Mutational analysis of a nanobody designed against a cupin domain-containing protein

The target was a cupin domain-containing protein from Actinomycetes.

Target sequence: MDLGVWEMTEGGMYDTEADEVFVVLSGRATVQFLSPGGSVESVQELGPHTLMRLTAGTRTRWDVTQTLRKIYLTAPGG

Starting nanobody sequence (both chains numbered sequentially): EVQLVESGGGLVQAGGSLRLSCAASGFTFSDHVMYWYRQAPGKEREWVAAISDEDKTFYADSVKGRFTISRDNSKNTVYLQMNSLKPEDTAVYYCNVPLPVDPERFNSYWGQGTQVTVSS

Predicted starting complex, target first:
Amino acid sequence: MDLGVWEMTEGGMYDTEADEVFVVLSGRATVQFLSPGGSVESVQELGPHTLMRLTAGTRTRWDVTQTLRKIYLTAPGG
Amino acid sequence: EVQLVESGGGLVQAGGSLRLSCAASGFTFSDHVMYWYRQAPGKEREWVAAISDEDKTFYADSVKGRFTISRDNSKNTVYLQMNSLKPEDTAVYYCNVPLPVDPERFNSYWGQGTQVTVSS
Repeated sequence: MDLGVWEMTEGGMYDTEADEVFVVLSGRATVQFLSPGGSVESVQELGPHTLMRLTAGTRTRWDVTQTLRKIYLTAPGG
Repeated sequence: EVQLVESGGGLVQAGGSLRLSCAASGFTFSDHVMYWYRQAPGKEREWVAAISDEDKTFYADSVKGRFTISRDNSKNTVYLQMNSLKPEDTAVYYCNVPLPVDPERFNSYWGQGTQVTVSS
């Protein structure tokens, strides 16, 4: 298991996720979960104390509105 | 130039209703997800609702069942119907669109906001 802290300042990015569990320490963001075709399937708000699991291969869009810091756990290697 | 202009805010008693509008220009409106956010005094801006380019709707737990987001692509306008308003809904409401700048990044654009005040 890899343990880390991740931070993103205000802004937006697309990502392809790994298997991960995280808890948000501070900040605010909205994450869109995308289908393989690019359609929005769900939207989740992140804030302090949010606990979430990400599934490997999921396409996401992150819009950070206040610098987000999270502690994450990921499986080593693919 | 991307512009978002919110309107429809006001003073309303608890239990009342308001309908917000956000007129958009400067981008291809029908291609993008539109958002409503809100910010109460002394608090951080929080997400309220989203509507996709395919008219799928998504809501924060705090507003589910009370708020309805919709869009009219012929008018380049997104709406937020707010029913059963509570004092904790008091905030400046912002319209938001994230627009891509390259394949991996986007910028968010915000309106100036419209004040909603819910009195008890």

All structures and binding effects were computed rather than measured, so even plausible results remain predictions.

V33T probably made no difference to binding. In the binder's CDR1, Val33 only grazed target Gln32 and Val40, and the similarly sized threonine added just a marginal contact with target Arg61. The starting design remained the parent sequence.

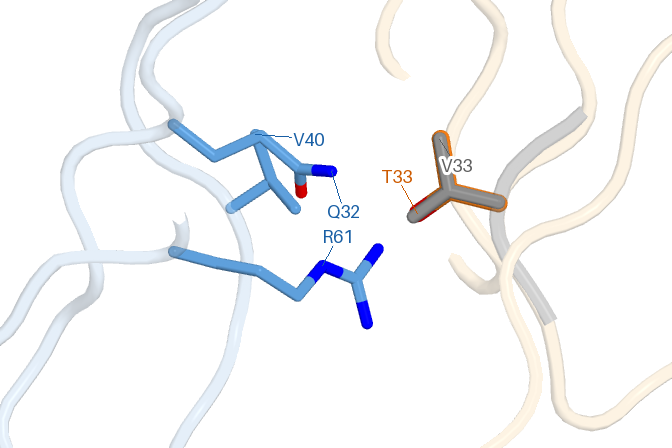
V33T near target Gln32, Val40 and Arg61, with the old side chain in gray, the new one in orange and target residues in blue. Here and below, any dashes link polar atoms that lie close in one sampled model; the text counts only contacts that most of the models share.

The S30D+E104D mutant was predicted to be a stronger binder than the parent sequence. Position 30 in CDR1 made no stable target contact before or after. In CDR3, Glu104 had formed a backbone-to-backbone hydrogen bond with target Tyr14, whereas Asp104 only brushed target Gly12, Met13 and Tyr14. These contacts did not explain the gain, and neither mutation was tested alone. Both were carried forward.

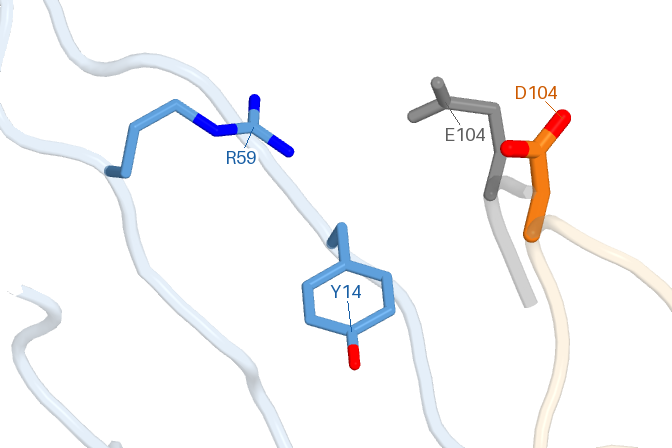
E104D with target Tyr14 and Arg59.

Once Y35K was introduced, the modelled interaction was about as strong as before. Tyr35 in CDR1 had packed against target Thr30 and hydrogen-bonded to target Gln32; the lysine instead formed a hydrogen bond to Thr30 and a salt bridge with target Asp63. Binder Ser108 gained a hydrogen bond to Asp63, while binder Pro98 lost its contacts with target Arg61 and Asp63. Gains and losses appeared to cancel, and the tyrosine was kept.

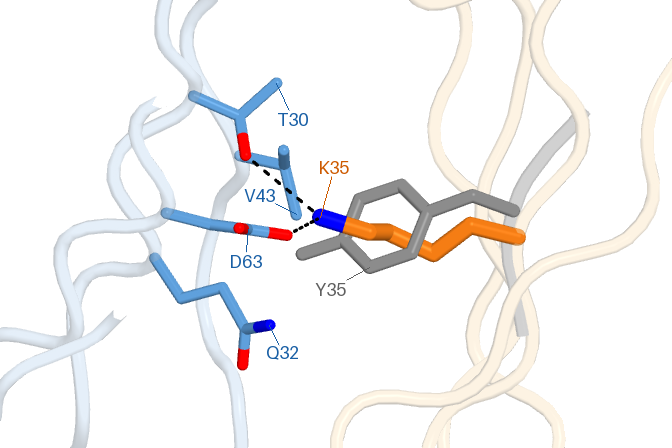
Y35K with target Thr30, Gln32, Val43 and Asp63.

P100D improved predicted binding. Neither residue at this CDR3 position made a lasting target contact, so any benefit was presumably indirect, perhaps through a change in loop shape on removing the rigid proline. The mutation joined the parent sequence.

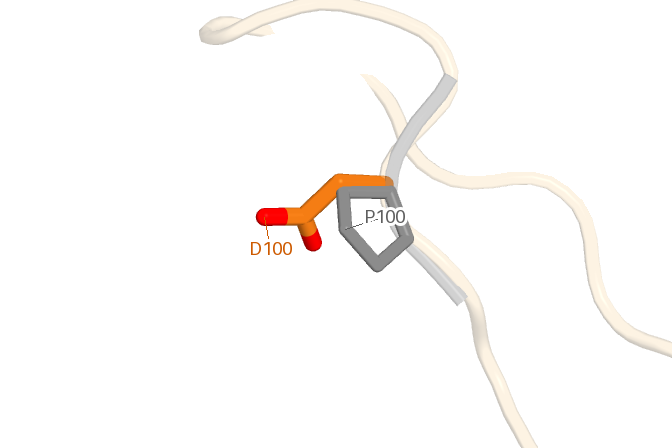
P100D, with no target residue close enough to be drawn.

The Y35T mutant was computed to be a much weaker binder than the parent sequence. The short threonine kept neither the tyrosine's packing on target Thr30 nor its hydrogen bond to target Gln32. In the binder's framework, Tyr37 also lost its contacts with Thr30, and Trp47 its backbone hydrogen bond to target Glu45. Position 35 therefore seemed to need a side chain long enough to reach the target's strands, and Y35T was discarded.

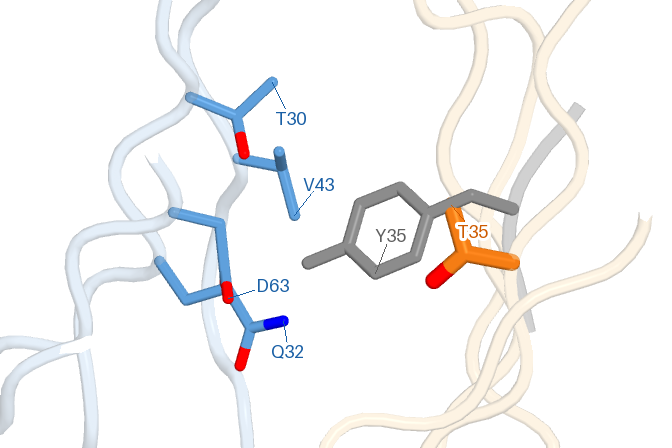
Y35T with target Thr30, Gln32, Val43 and Asp63.

With K56L, the modelled interaction weakened sharply. Lys56 in CDR2 had donated a hydrogen bond to the backbone of target Val40, which a leucine side chain cannot do, and Leu56 made only glancing contact there. The hydrogen bond from binder Tyr37 to target Thr30 was also lost. This suggested that a long polar side chain suited the site better than a hydrophobic one, and the lysine stayed.

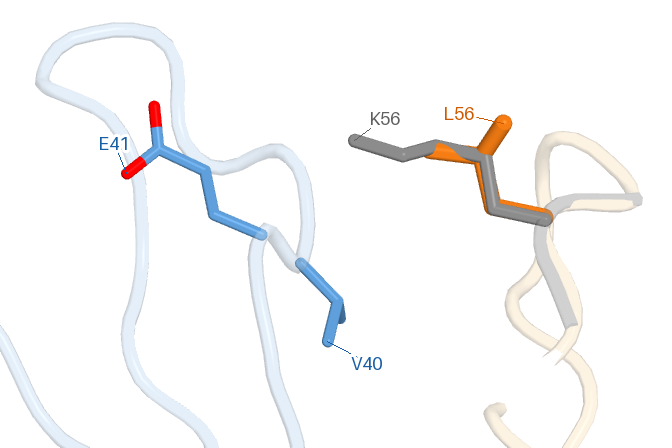
K56L with target Val40 and Glu41.

S52G probably impaired binding. Ser52 in CDR2 had rested against target Val40, while glycine, lacking a side chain, made no stable contact. Binder Tyr37 again lost its hydrogen bond to target Thr30. Lost packing and a more flexible loop may both have contributed, and the serine was retained.

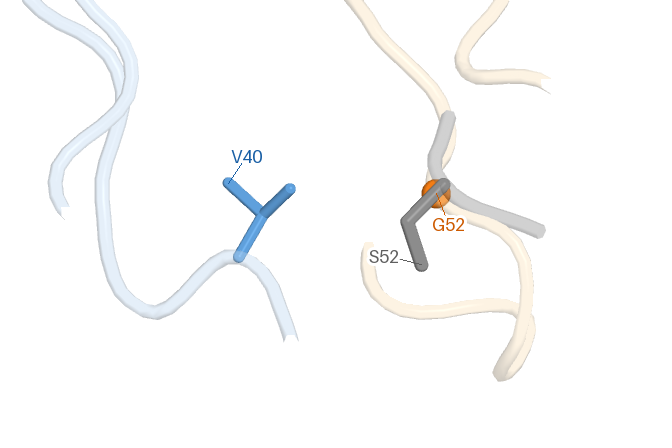
S52G with target Val40.

The P98F mutant was predicted to be a far stronger binder than the parent sequence. Pro98 in CDR3 had packed only against target Asp63, whereas the phenylalanine lay across target Gly11, Asp63, Val64 and Thr65 and formed a backbone hydrogen bond with target Arg61. Binder Tyr35 gained hydrogen bonds to target Thr30 and Asp63 and also packed on the latter. Binder Tyr37 gave up its contacts with Thr30, and a close like-charge pairing between binder Glu46 and target Glu45 disappeared. The broad aromatic ring likely covered strand surface that proline could not reach. This mutant became the parent sequence.

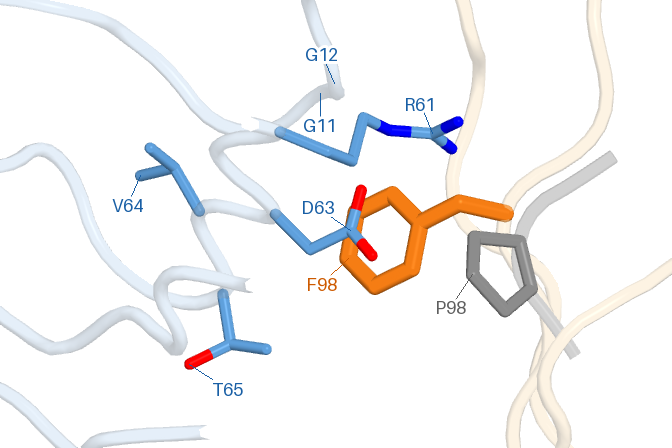
P98F with target Gly11, Gly12, Arg61, Asp63, Val64 and Thr65.

After D31I+H32S was introduced, the predicted interaction was essentially unaltered. Neither CDR1 position engaged the target before or after, consistent with their tolerance of quite different side chains. The pair was not adopted.

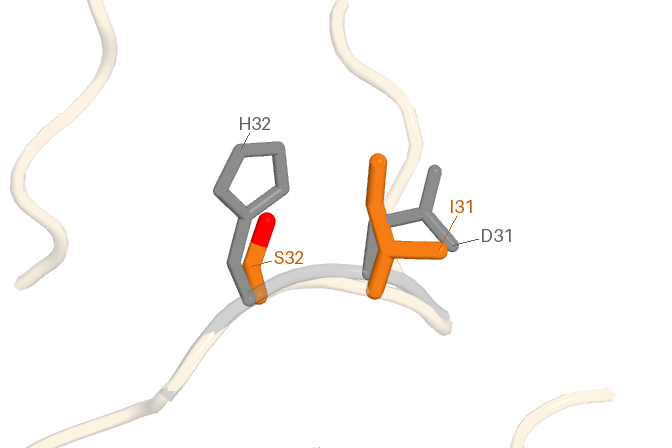
D31I+H32S, with no target residue within drawing distance.

Y35R severely impaired predicted binding. In the Phe98 parent sequence, binder Tyr35 hydrogen-bonded to target Thr30, Gln32 and Asp63 and packed on Thr30 and Asp63. Arginine packed on Asp63 and formed a salt bridge with it, but lost Thr30 and Gln32. The tolerated lysine had kept a bond to Thr30, so charge pairing alone seemed insufficient, although lysine was tested in an earlier parent sequence. Tyr35 was kept.

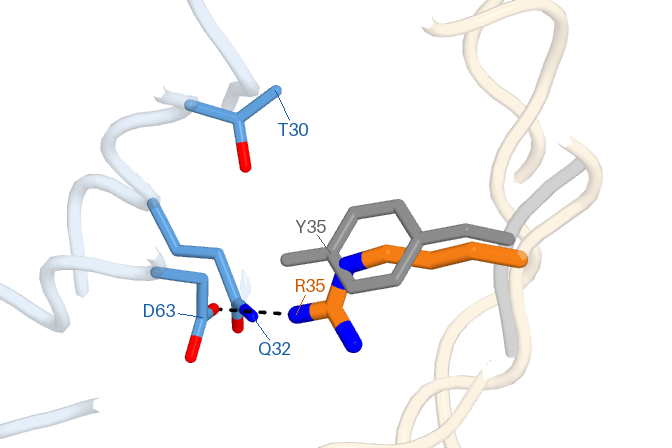
Y35R with target Thr30, Gln32 and Asp63.

The F98Q mutant was expected to bind much more weakly than the parent sequence. Glutamine kept the backbone hydrogen bond to target Arg61 and the packing on target Asp63, and added hydrogen bonds to both, but no longer covered target Gly11, Val64 or Thr65. Binder Tyr35 lost its contacts with target Thr30 and its hydrogen bond to Asp63. Elsewhere, binder Tyr35, Tyr37 and Glu44 gained contacts with target Gln32, Asp63 and Arg28, respectively. These additions apparently could not replace the ring's broad packing, and Phe98 was retained.

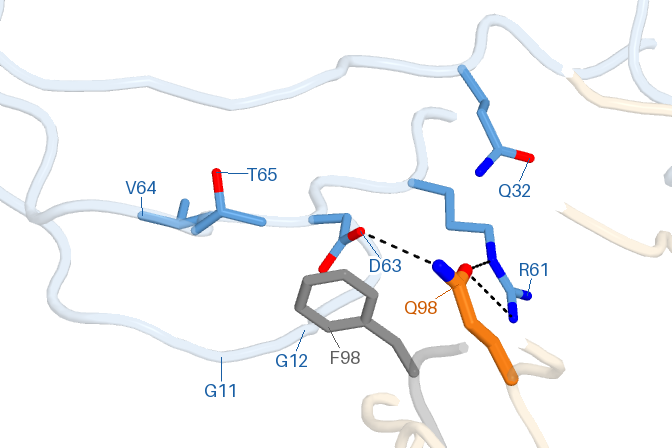
F98Q with target Gly11, Gly12, Gln32, Arg61, Asp63, Val64 and Thr65.

Once K56R was introduced, the modelled interaction persisted at about the same strength. In this parent sequence, binder Lys56 only skimmed target Val40 and Glu41. Arginine restored the hydrogen bond to the Val40 backbone, and binder Arg105 gained hydrogen bonds to target Thr9 and the backbone of target Glu10. Because these brought no clear benefit, the Val40 bond alone may not account for the earlier cost of leucine. The parent sequence was unchanged.

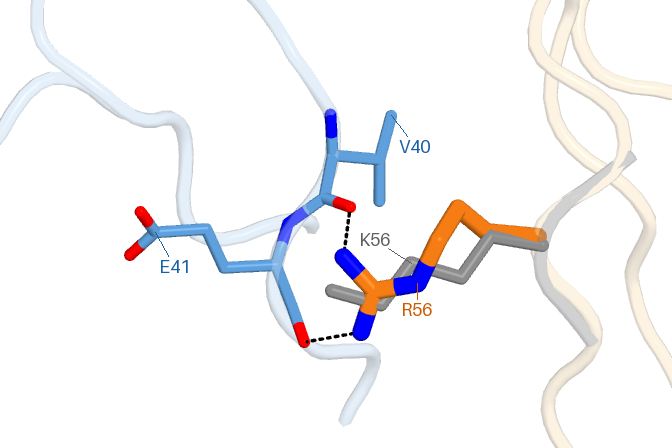
K56R with target Val40 and Glu41.

H32S alone probably had no effect on binding. Neither histidine nor serine at this CDR1 position made steady contact with the target, and the histidine was left in place.

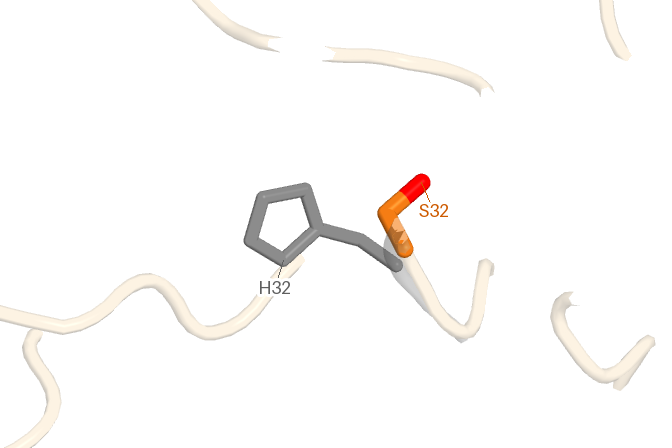
H32S, with no target residue near enough to be shown.

The D55G mutant was comparable to the parent sequence in predicted binding. This CDR2 position did not engage the target with either residue, which may be why losing its charge mattered little. The mutation was not kept.

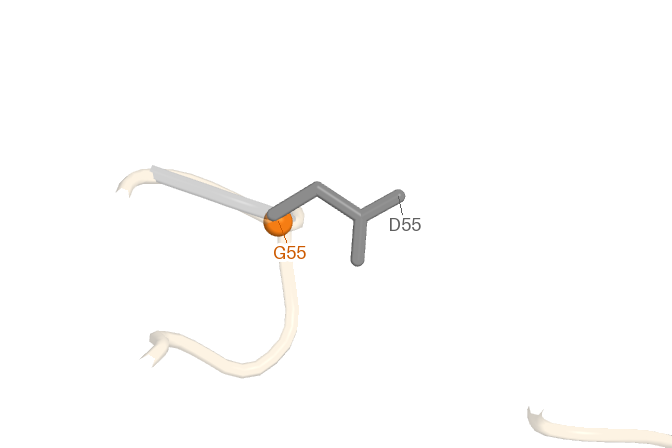
D55G, with no target residue close enough to be drawn.

With D55G+T57Q, the computed interaction remained much the same. Like position 55, position 57 in CDR2 formed no stable target contact, even with the longer glutamine. Neither mutation was carried forward.

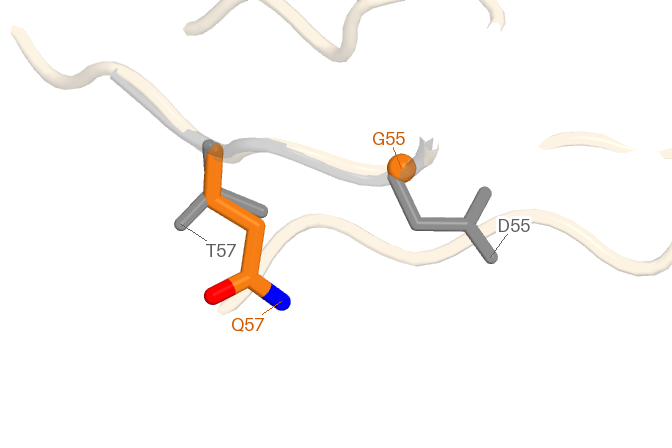
D55G+T57Q, with no target residue within drawing distance.

D102S made no appreciable difference to predicted binding. This CDR3 position had no lasting target contact in either form. Binder Phe98 lost its backbone hydrogen bond to target Arg61 at little apparent cost, which supported packing as its main contribution. Asp102 was retained.

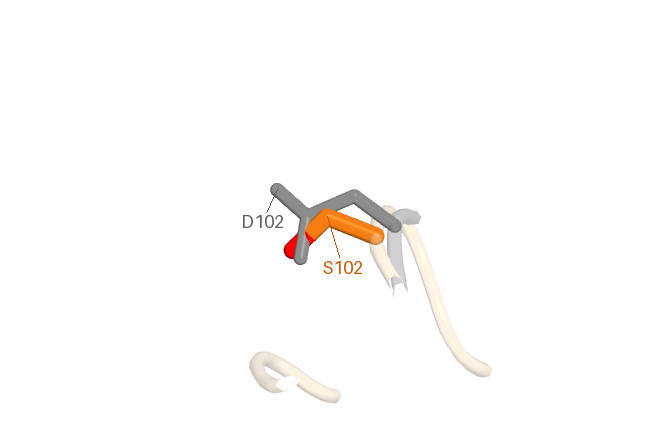
D102S, with no target residue near enough to be shown.

The best design overall was S30D+P98F+P100D+E104D. It was predicted to bind far better than the starting nanobody, and its interface was modelled with confidence.

Final nanobody sequence: EVQLVESGGGLVQAGGSLRLSCAASGFTFDDHVMYWYRQAPGKEREWVAAISDEDKTFYADSVKGRFTISRDNSKNTVYLQMNSLKPEDTAVYYCNVFLDVDPDRFNSYWGQGTQVTVSS

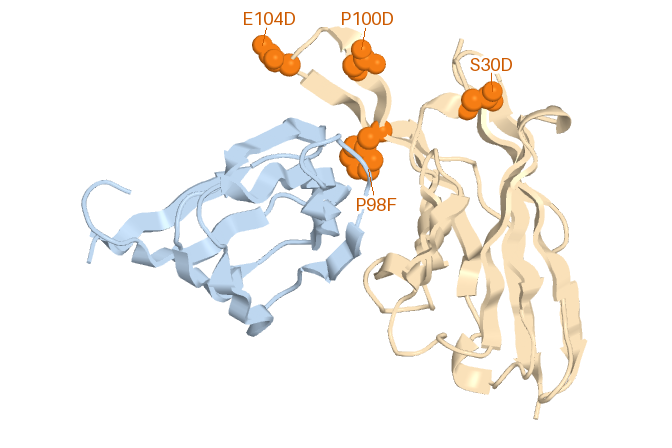
The final complex, with the target in pale blue, the binder in pale orange and side chains that differ from the start as orange spheres.

Overall, the predictions favored aromatic side chains laid against the target's strands. The clearest preferences were for a large hydrophobic ring at binder position 98, covering target Gly11 and Asp63 to Thr65, and for tyrosine at binder position 35, combining packing with hydrogen bonds to target Thr30, Gln32 and Asp63. Near target Val40, they favored serine over glycine at binder position 52 and a long basic residue at position 56. Aspartate at binder position 100, and at 30 and 104 together, was also favored for reasons the contacts did not reveal, while positions 31 to 33, 55, 57 and 102 tolerated the changes tried.

Untested binder residues completed the modelled interface. Trp47 packed on target Thr30, Val43 and Glu45, Phe58 on target Val40 to Val43, and Tyr37 and Trp110 on target Thr65, while Phe106 lay against target Gly12, Tyr14 and Arg61. Binder Glu44 formed a salt bridge with target Arg28, binder Glu54 hydrogen-bonded to target Ser39, and binder Ser108 and Trp110 to target Glu10. The predictions argued against threonine or arginine at binder position 35, glycine at 52 and leucine at 56, and against trading the aromatic packing at 98 for additional hydrogen bonds.